# Side-chain swaps in a minibinder against a Sporosarcina DUF2383 protein

The target is a DUF2383 domain-containing protein from Sporosarcina.

Target sequence: MAISRKDYLQKIIRLHERLIIASEEYEGISEEFIEKQELDIPAMKEQWLVKVEEFKQILADMNALEIPNAFQTEGKELQEAYATFVSCVEEKTEKFSVEAMENGVLDALQSKEMHAAEDMEELIESMFEK

Starting binder sequence: LERFLRAAARILENAPPGQKPKAAKIFNFLYKYLLLVMRMAEKRDEKFSGKLKELDEAAEEEN

Co-folded model of the target and the binder:
């Protein structure tokens, strides 16, 4: 059964708000360590991994939404963008190290994450314009 | 943001000389993520709240 167009749009906006809050909390761990003047990579990774679980739950909730007929293309692309974003955050966290930063692995993952976020914004905006 | 940059500068200044280039790379990476997250939050506030309100108003007009 397809949900209504308005219902779907409200749910994806709320999921996007959760994604942004989770992203803010993830970044806030960095700020906490820097303000305490402790650059403790293992401790930061431990806290970051806890936030990764919320990102994975957000993805699961996005994938559980039924996509109304009006948004079949955009909704599928949105699910893919969310999957890419969460995958990049998880892999970035698992691989975080000075070596991975120096060899460009973390930069590449963060660039993919940013591109996925841009795709999400464009898809959501296009759905509102319909 | 200014507190982040000041705290980062103090850590970099206090780092042993052989560690300063590594510390700088870490802070530059973390700063880039801060900017990404700020952009996401600004886009949500500017674009999506207004669009949702427009949808609610259009639905009321149909009724």
């Amino acid at each position: 059964m397809a949900i209504s167009r308005k219902d779907y749009l409200q749910k994806i906006i709320r999921l996007h708000e959760r994604l942004i809050i989770a992203s803010e909390e993830y970044e806030g761990i960095s700020e906490e360590f820097i303000e305490k003047q402790e650059l403790d990579i293992p401790a930061m990774k431990e806290q970051w991994l806890v936030k990764v679980e919320e990102f994975k739950q957000i993805l699961a909730d996005m994938n559980a939404l039924e996509i109304p007929n009006a948004f079949q293309t955009e909704g599928k692309e949105l699910q893919e963008a969310y999957a890419t974003f969460v995958s990049c955050v998880e892999e970035k966290t698992e691989k975080f190290s000075v070596e991975a930063m120096e060899n460009g692995v973390l930069d590449a993952l963060q660039s993919k994450e940013m591109h996925a976020a841009e795709d999400m914004e464009e898809l959501i905006e296009s759905m509102f314009e319909k | 943001l200014e507190r982040f940059l000041r705290a980062a500068a103090r850590i970099l200044e206090n780092a042993p000389p052989g560690q300063k280039p590594k510390a700088a790379k870490i802070f530059n990476f973390l700063y880039k993520y801060l900017l990404l997250v700020m952009r996401m939050a600004e886009k949500r506030d500017e674009k999506f709240s207004g669009k949702l309100k427009e949808l609610d108003e259009a639905a009321e007009e149909e009724n």

Every structure and binding effect described here is computed rather than measured.

## The hydrophobic face and its borders

The first mutant has glutamine in place of binder Phe48 and alanine in place of Leu55, and it is a poorer predicted binder than the start. Originally, Phe48 rests among target Ile13, His16, Glu121 and Ile124, while Leu55 meets target Leu9 and Phe128. The mutant cannot be placed reliably, so the loss of nonpolar surface is only a likely explanation. The start remains the running best.

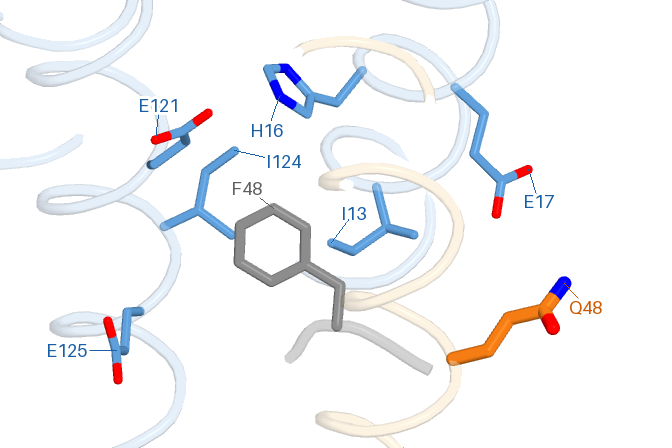
Glutamine (orange) in place of binder Phe48 (gray), overlaid on the earlier pose, with target residues including Ile13, His16, Glu121 and Ile124 in blue. Each close-up shows one of several predicted models, with close polar atoms joined by dashes; the discussion ignores those that don't recur across predictions.

Methionine in place of binder Lys22, with leucine in place of Lys25, leaves predicted binding about the same. Position 22 still touches target Val98, and Leu25 adds target Met101 to the existing contact with Glu102. The extra nonpolar contact brings no evident benefit, and both lysines stay.

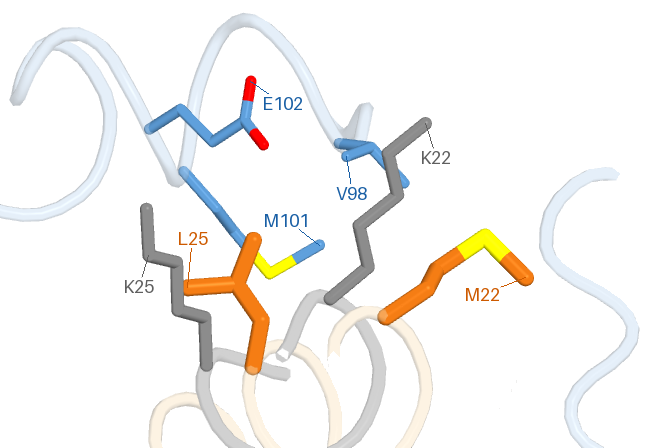
Methionine and leucine in place of binder Lys22 and Lys25, beside target Val98, Met101 and Glu102.

Methionine in place of binder Ile11 and lysine in place of Ile26 are predicted to destabilize the complex severely. Ile11 normally lies against target Ile34 and Gln37, and Ile26 against target Ile41 and Met101. No dependable structure emerges for the mutant, which is dropped. Burying a charge between hydrophobic side chains is a plausible cause, although Met11 may share the blame.

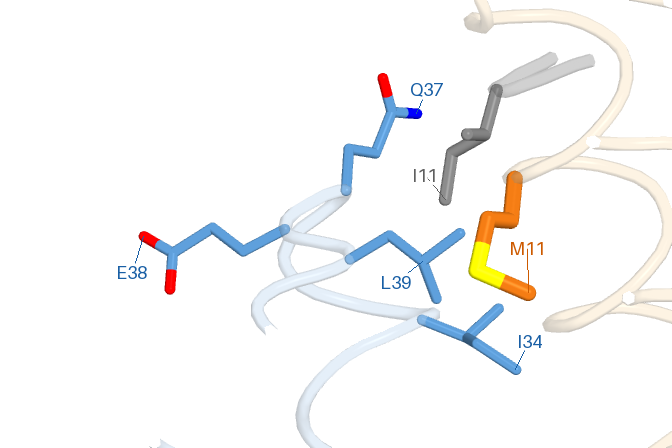
Methionine in place of binder Ile11, overlaid on the earlier pose near target Ile34, Gln37 and Leu39.

Leucine in place of binder Ala7, with lysine in place of Leu34, is computed to be neutral. Position 7 touches target Ile34 either way. Lys34 stays against target Glu27 and forms salt bridges to it and to Glu31. Such bridges may only repay the cost of stripping water from the charges. Neither swap is kept.

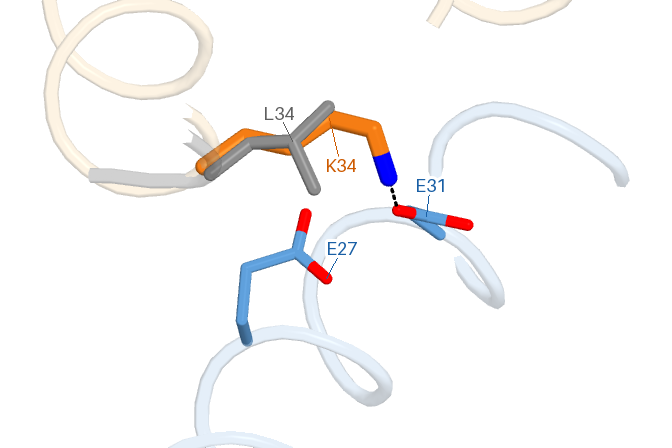
Lysine in place of binder Leu34, beside target Glu27 and Glu31.

## Along the target's N-terminal helix and nearby surfaces

Glutamate in place of binder Leu55 makes little predicted difference. It gives up target Leu9, retains Phe128 and meets Gln10, with a hydrogen bond involving the backbone. The swap is not kept, but this tolerance suggests that losing Phe48 is the more serious change in the first mutant.

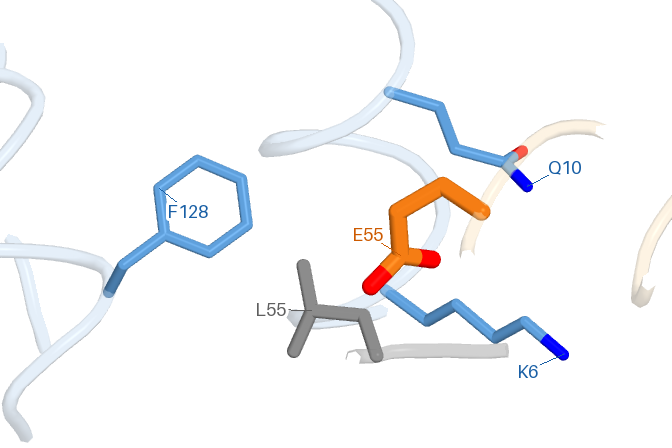
Glutamate in place of binder Leu55 near target Lys6, Gln10 and Phe128, with the old binder overlaid on the new pose.

Serine in place of binder Ala7 and phenylalanine in place of Arg44 are predicted to stabilize the complex. Serine preserves the contact with target Ile34. Where arginine touches target Glu17 and Ile20, the ring also reaches Ile13 and His16. This broader coverage probably helps, though the two swaps are not separated. Elsewhere, binder Leu30 gains target Phe96, and binder Asp56 makes polar contacts with target Gln10 and Arg14. This mutant becomes the running best.

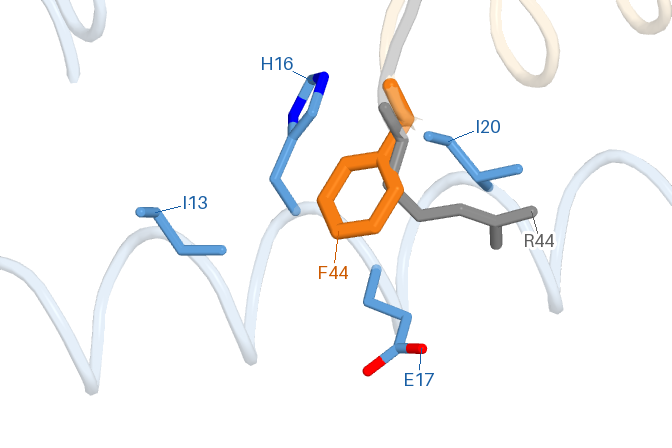
Phenylalanine in place of binder Arg44, among target Ile13, His16, Glu17 and Ile20.

With glutamine in place of binder Phe29 and histidine in place of Phe44, predicted binding is essentially unchanged. Gln29 loses target Lys92 and Gln110 but keeps Phe96, Met101 and Leu106 and hydrogen-bonds to Asp107. His44 loses only target Ile13, suggesting that another flat ring can do much the same job. Both phenylalanines stay.

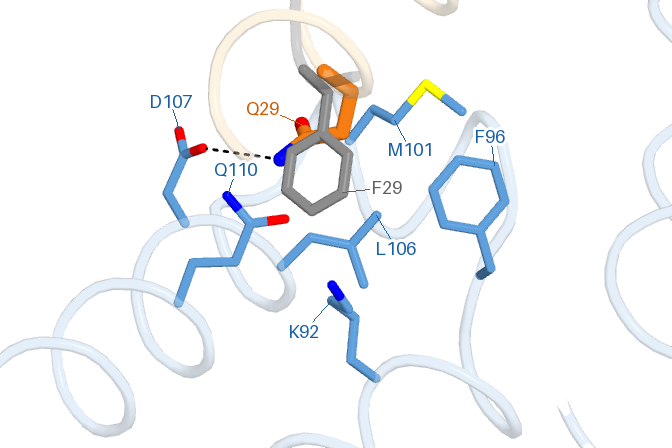
Glutamine in place of binder Phe29, with target residues including Phe96, Met101, Leu106 and Asp107.

Asparagine in place of binder Ile11, with glutamate in place of Ala59, gives a comparable predicted binder. Asn11 trades packing against target Ile34 for a hydrogen bond to its backbone. Glu59 bonds to target Gln10, and binder Asn14 to target Gln37. These bonds may simply replace ones made with water, and the running best stands.

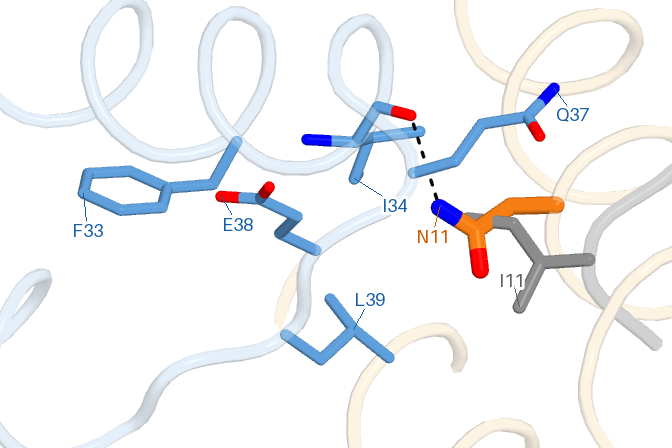
Asparagine in place of binder Ile11, near target Ile34, Gln37 and Leu39.

## The rim of the interface

Arginine in place of binder Pro21, together with isoleucine in place of Lys25, is computed to be favorable. Proline has no lasting target contact, whereas Arg21 takes over the salt bridge that Lys25 makes to target Glu102 in the running best. Ile25 covers target Val98, Met101 and Glu102. Since the earlier Leu25 mutant is neutral, the benefit may depend on pairing nonpolar contact with a relocated charge, or on isoleucine's shape. Both swaps join the running best.

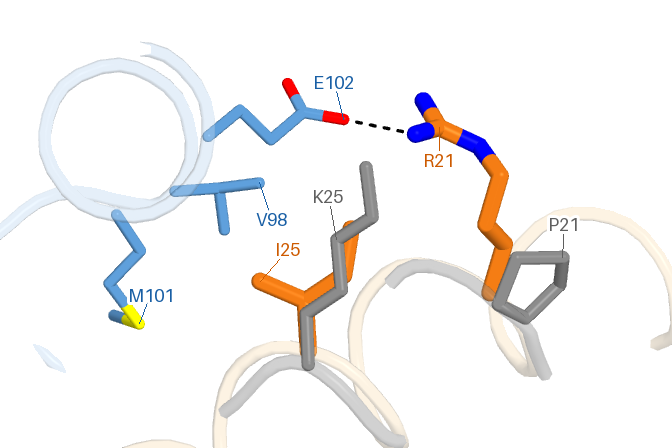
Arginine and isoleucine in place of binder Pro21 and Lys25, beside target Val98, Met101 and Glu102.

Glycine in place of binder Phe4 and phenylalanine in place of Leu55 yield a poorer predicted binder. Leu55 at this stage touches target Lys6 and Gln10, and the ring adds Leu9 and Phe128. Gly4, however, all but loses target Ile34, and glycine tends to weaken helices. Those costs may outweigh any gain at position 55, and the pair is discarded.

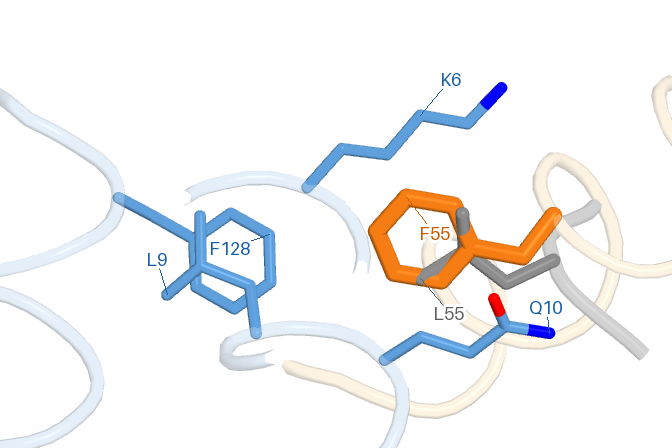
Phenylalanine in place of binder Leu55, among target Lys6, Leu9, Gln10 and Phe128.

Lysine in place of binder Arg10 has no clear computed effect. The charge is preserved while the contact with target Gln37 fades, which suggests that this contact matters little. Arginine stays.

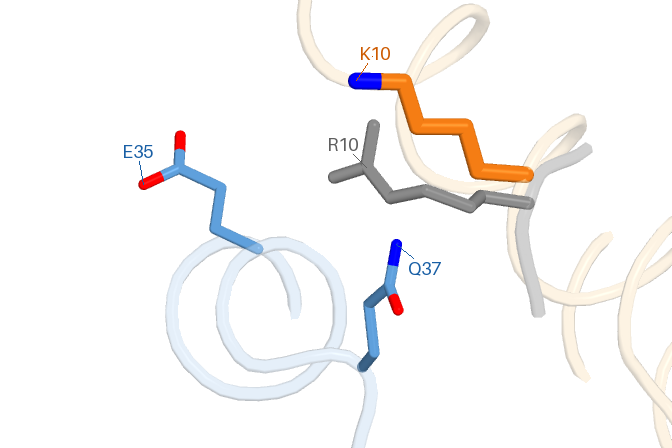
Lysine in place of binder Arg10, near target Glu35 and Gln37.

## The patches around target His16, Phe128 and Ile34

Asparagine in place of binder Arg10, with lysine in place of Phe44, is computed to be unfavorable. Asn10 only grazes target Gln37, but so does the tolerated Lys10. Suspicion therefore falls on Lys44, which keeps target Glu17 and Ile20 but loses Ile13 and His16. Neither swap is retained.

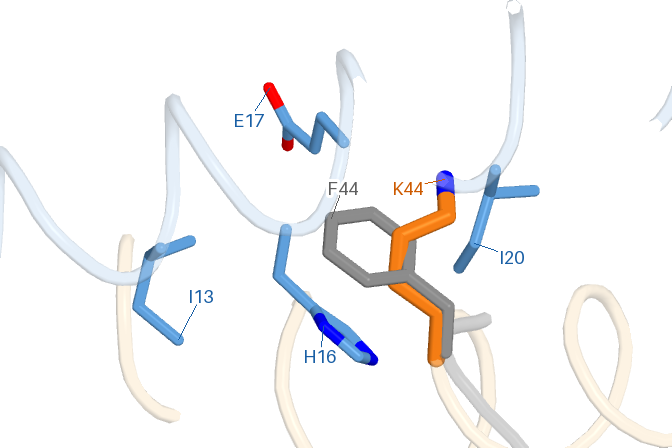
Lysine in place of binder Phe44, with target Ile13, His16, Glu17 and Ile20.

Histidine in place of binder Phe27 and methionine in place of Phe44 are predicted to destabilize the complex. His27 holds target Ile34 but loses Leu39, and Met44 misses target Ile13 and His16. Hydrophobicity alone may not suffice at position 44, although either swap could be responsible. The running best is unchanged.

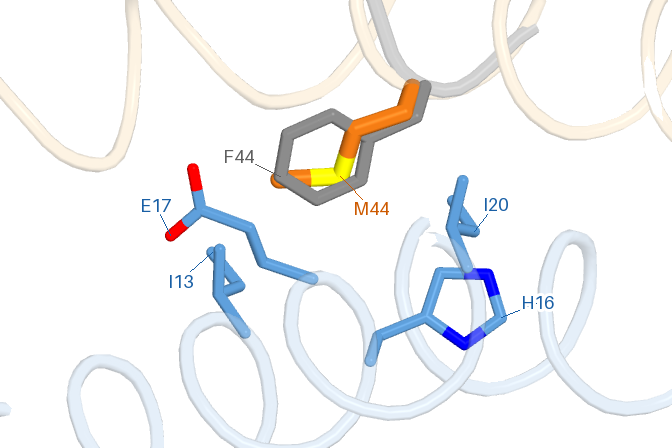
Methionine in place of binder Phe44, with target Ile13, His16, Glu17 and Ile20.

A mutant with tyrosine in place of binder Ala8 and arginine in place of Lys51 is a poorer predicted binder. Ala8 only brushes target Ile34, Tyr8 finds no consistent partner, and position 51 meets target Phe128 as before. The contacts do not explain the decline, and the mutant is set aside.

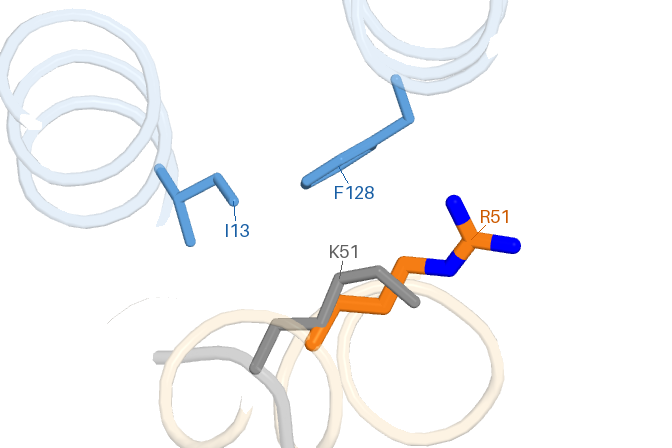
Arginine in place of binder Lys51, near target Ile13 and Phe128.

Phenylalanine in place of binder Leu30, with aspartate in place of Phe44, is computed to be unfavorable. Phe30 adds target Ile34 and Met44 to leucine's partners, Ser30, Trp48 and Phe96. Binder Asp44 packs only against target Ile20 and brings its negative charge close to target Glu17. Repulsion and lost packing could mask any benefit from Phe30, and both swaps are dropped.

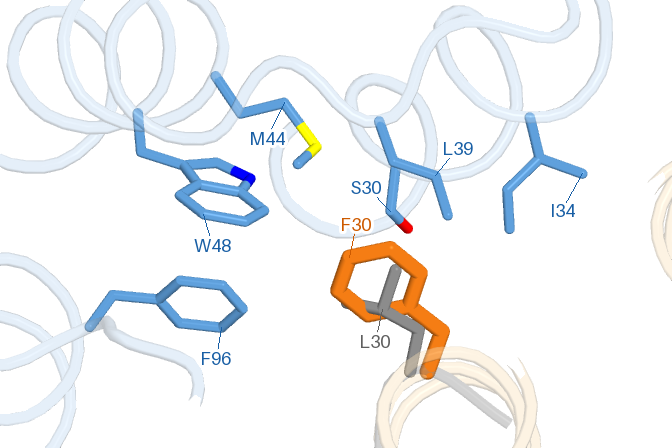
Phenylalanine in place of binder Leu30, among target Ser30, Ile34, Met44, Trp48 and Phe96.

Isoleucine in place of binder Phe27 gives a better predicted binder. It keeps target Leu39 and releases Ile34, which binder Leu30 now touches. Binder Phe4 also regains target Glu31, and binder Lys43 forms a salt bridge with target Glu121. This lone swap earns the credit, perhaps because a compact nonpolar side chain lets its neighbors settle while preserving the Leu39 contact that His27 loses. It is carried forward.

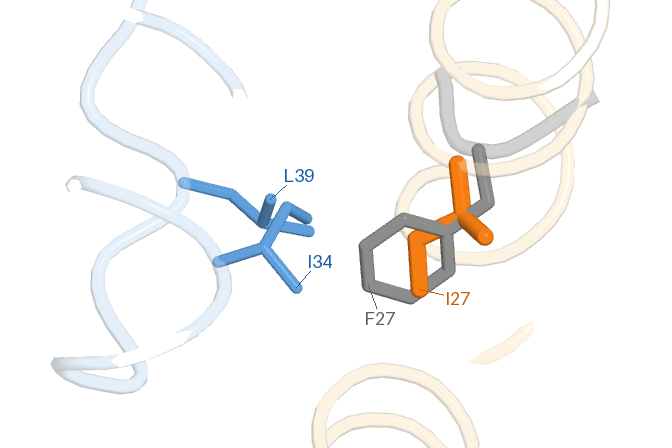
Isoleucine in place of binder Phe27, beside target Ile34 and Leu39.

## The interface as a whole

The overall best design carries Ser7, Arg21, Ile25, Ile27 and Phe44. It is a far better predicted binder than the start, and its interface is modelled with confidence.

Final binder sequence: LERFLRSAARILENAPPGQKRKAAIIINFLYKYLLLVMRMAEKFDEKFSGKLKELDEAAEEEN

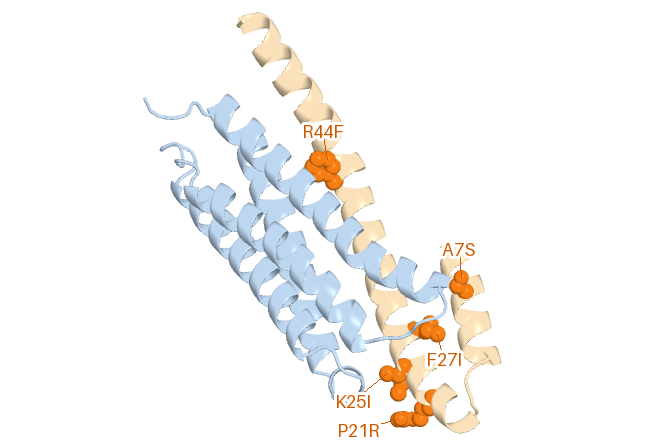
The final complex, with the target in pale blue, the binder in pale orange and side chains that differ from the start as orange spheres.

The predictions favor a long, largely nonpolar face on the binder's second helix. Near target His16, this means aromatic rings at binder positions 44 and 48. Toward target Leu39, Ile41, Val98 and Met101, it means compact hydrophobic side chains at positions 25 to 27, with Arg21 nearby to pair with target Glu102. Binder Phe29, Leu30, Tyr33, Val37 and Met40 line the stretch between, while Phe4 and Ile11 on the first helix cover target Ile34.

Most warnings come from paired swaps, but the predictions argue against charged or flexible side chains at binder position 44, a charge at 26, glutamine at 48 and glycine at 4. Positions 10 and 55 tolerate some change. Extra hydrogen bonds and salt bridges often leave predicted binding where it is, so well-fitted nonpolar contact is the better priority.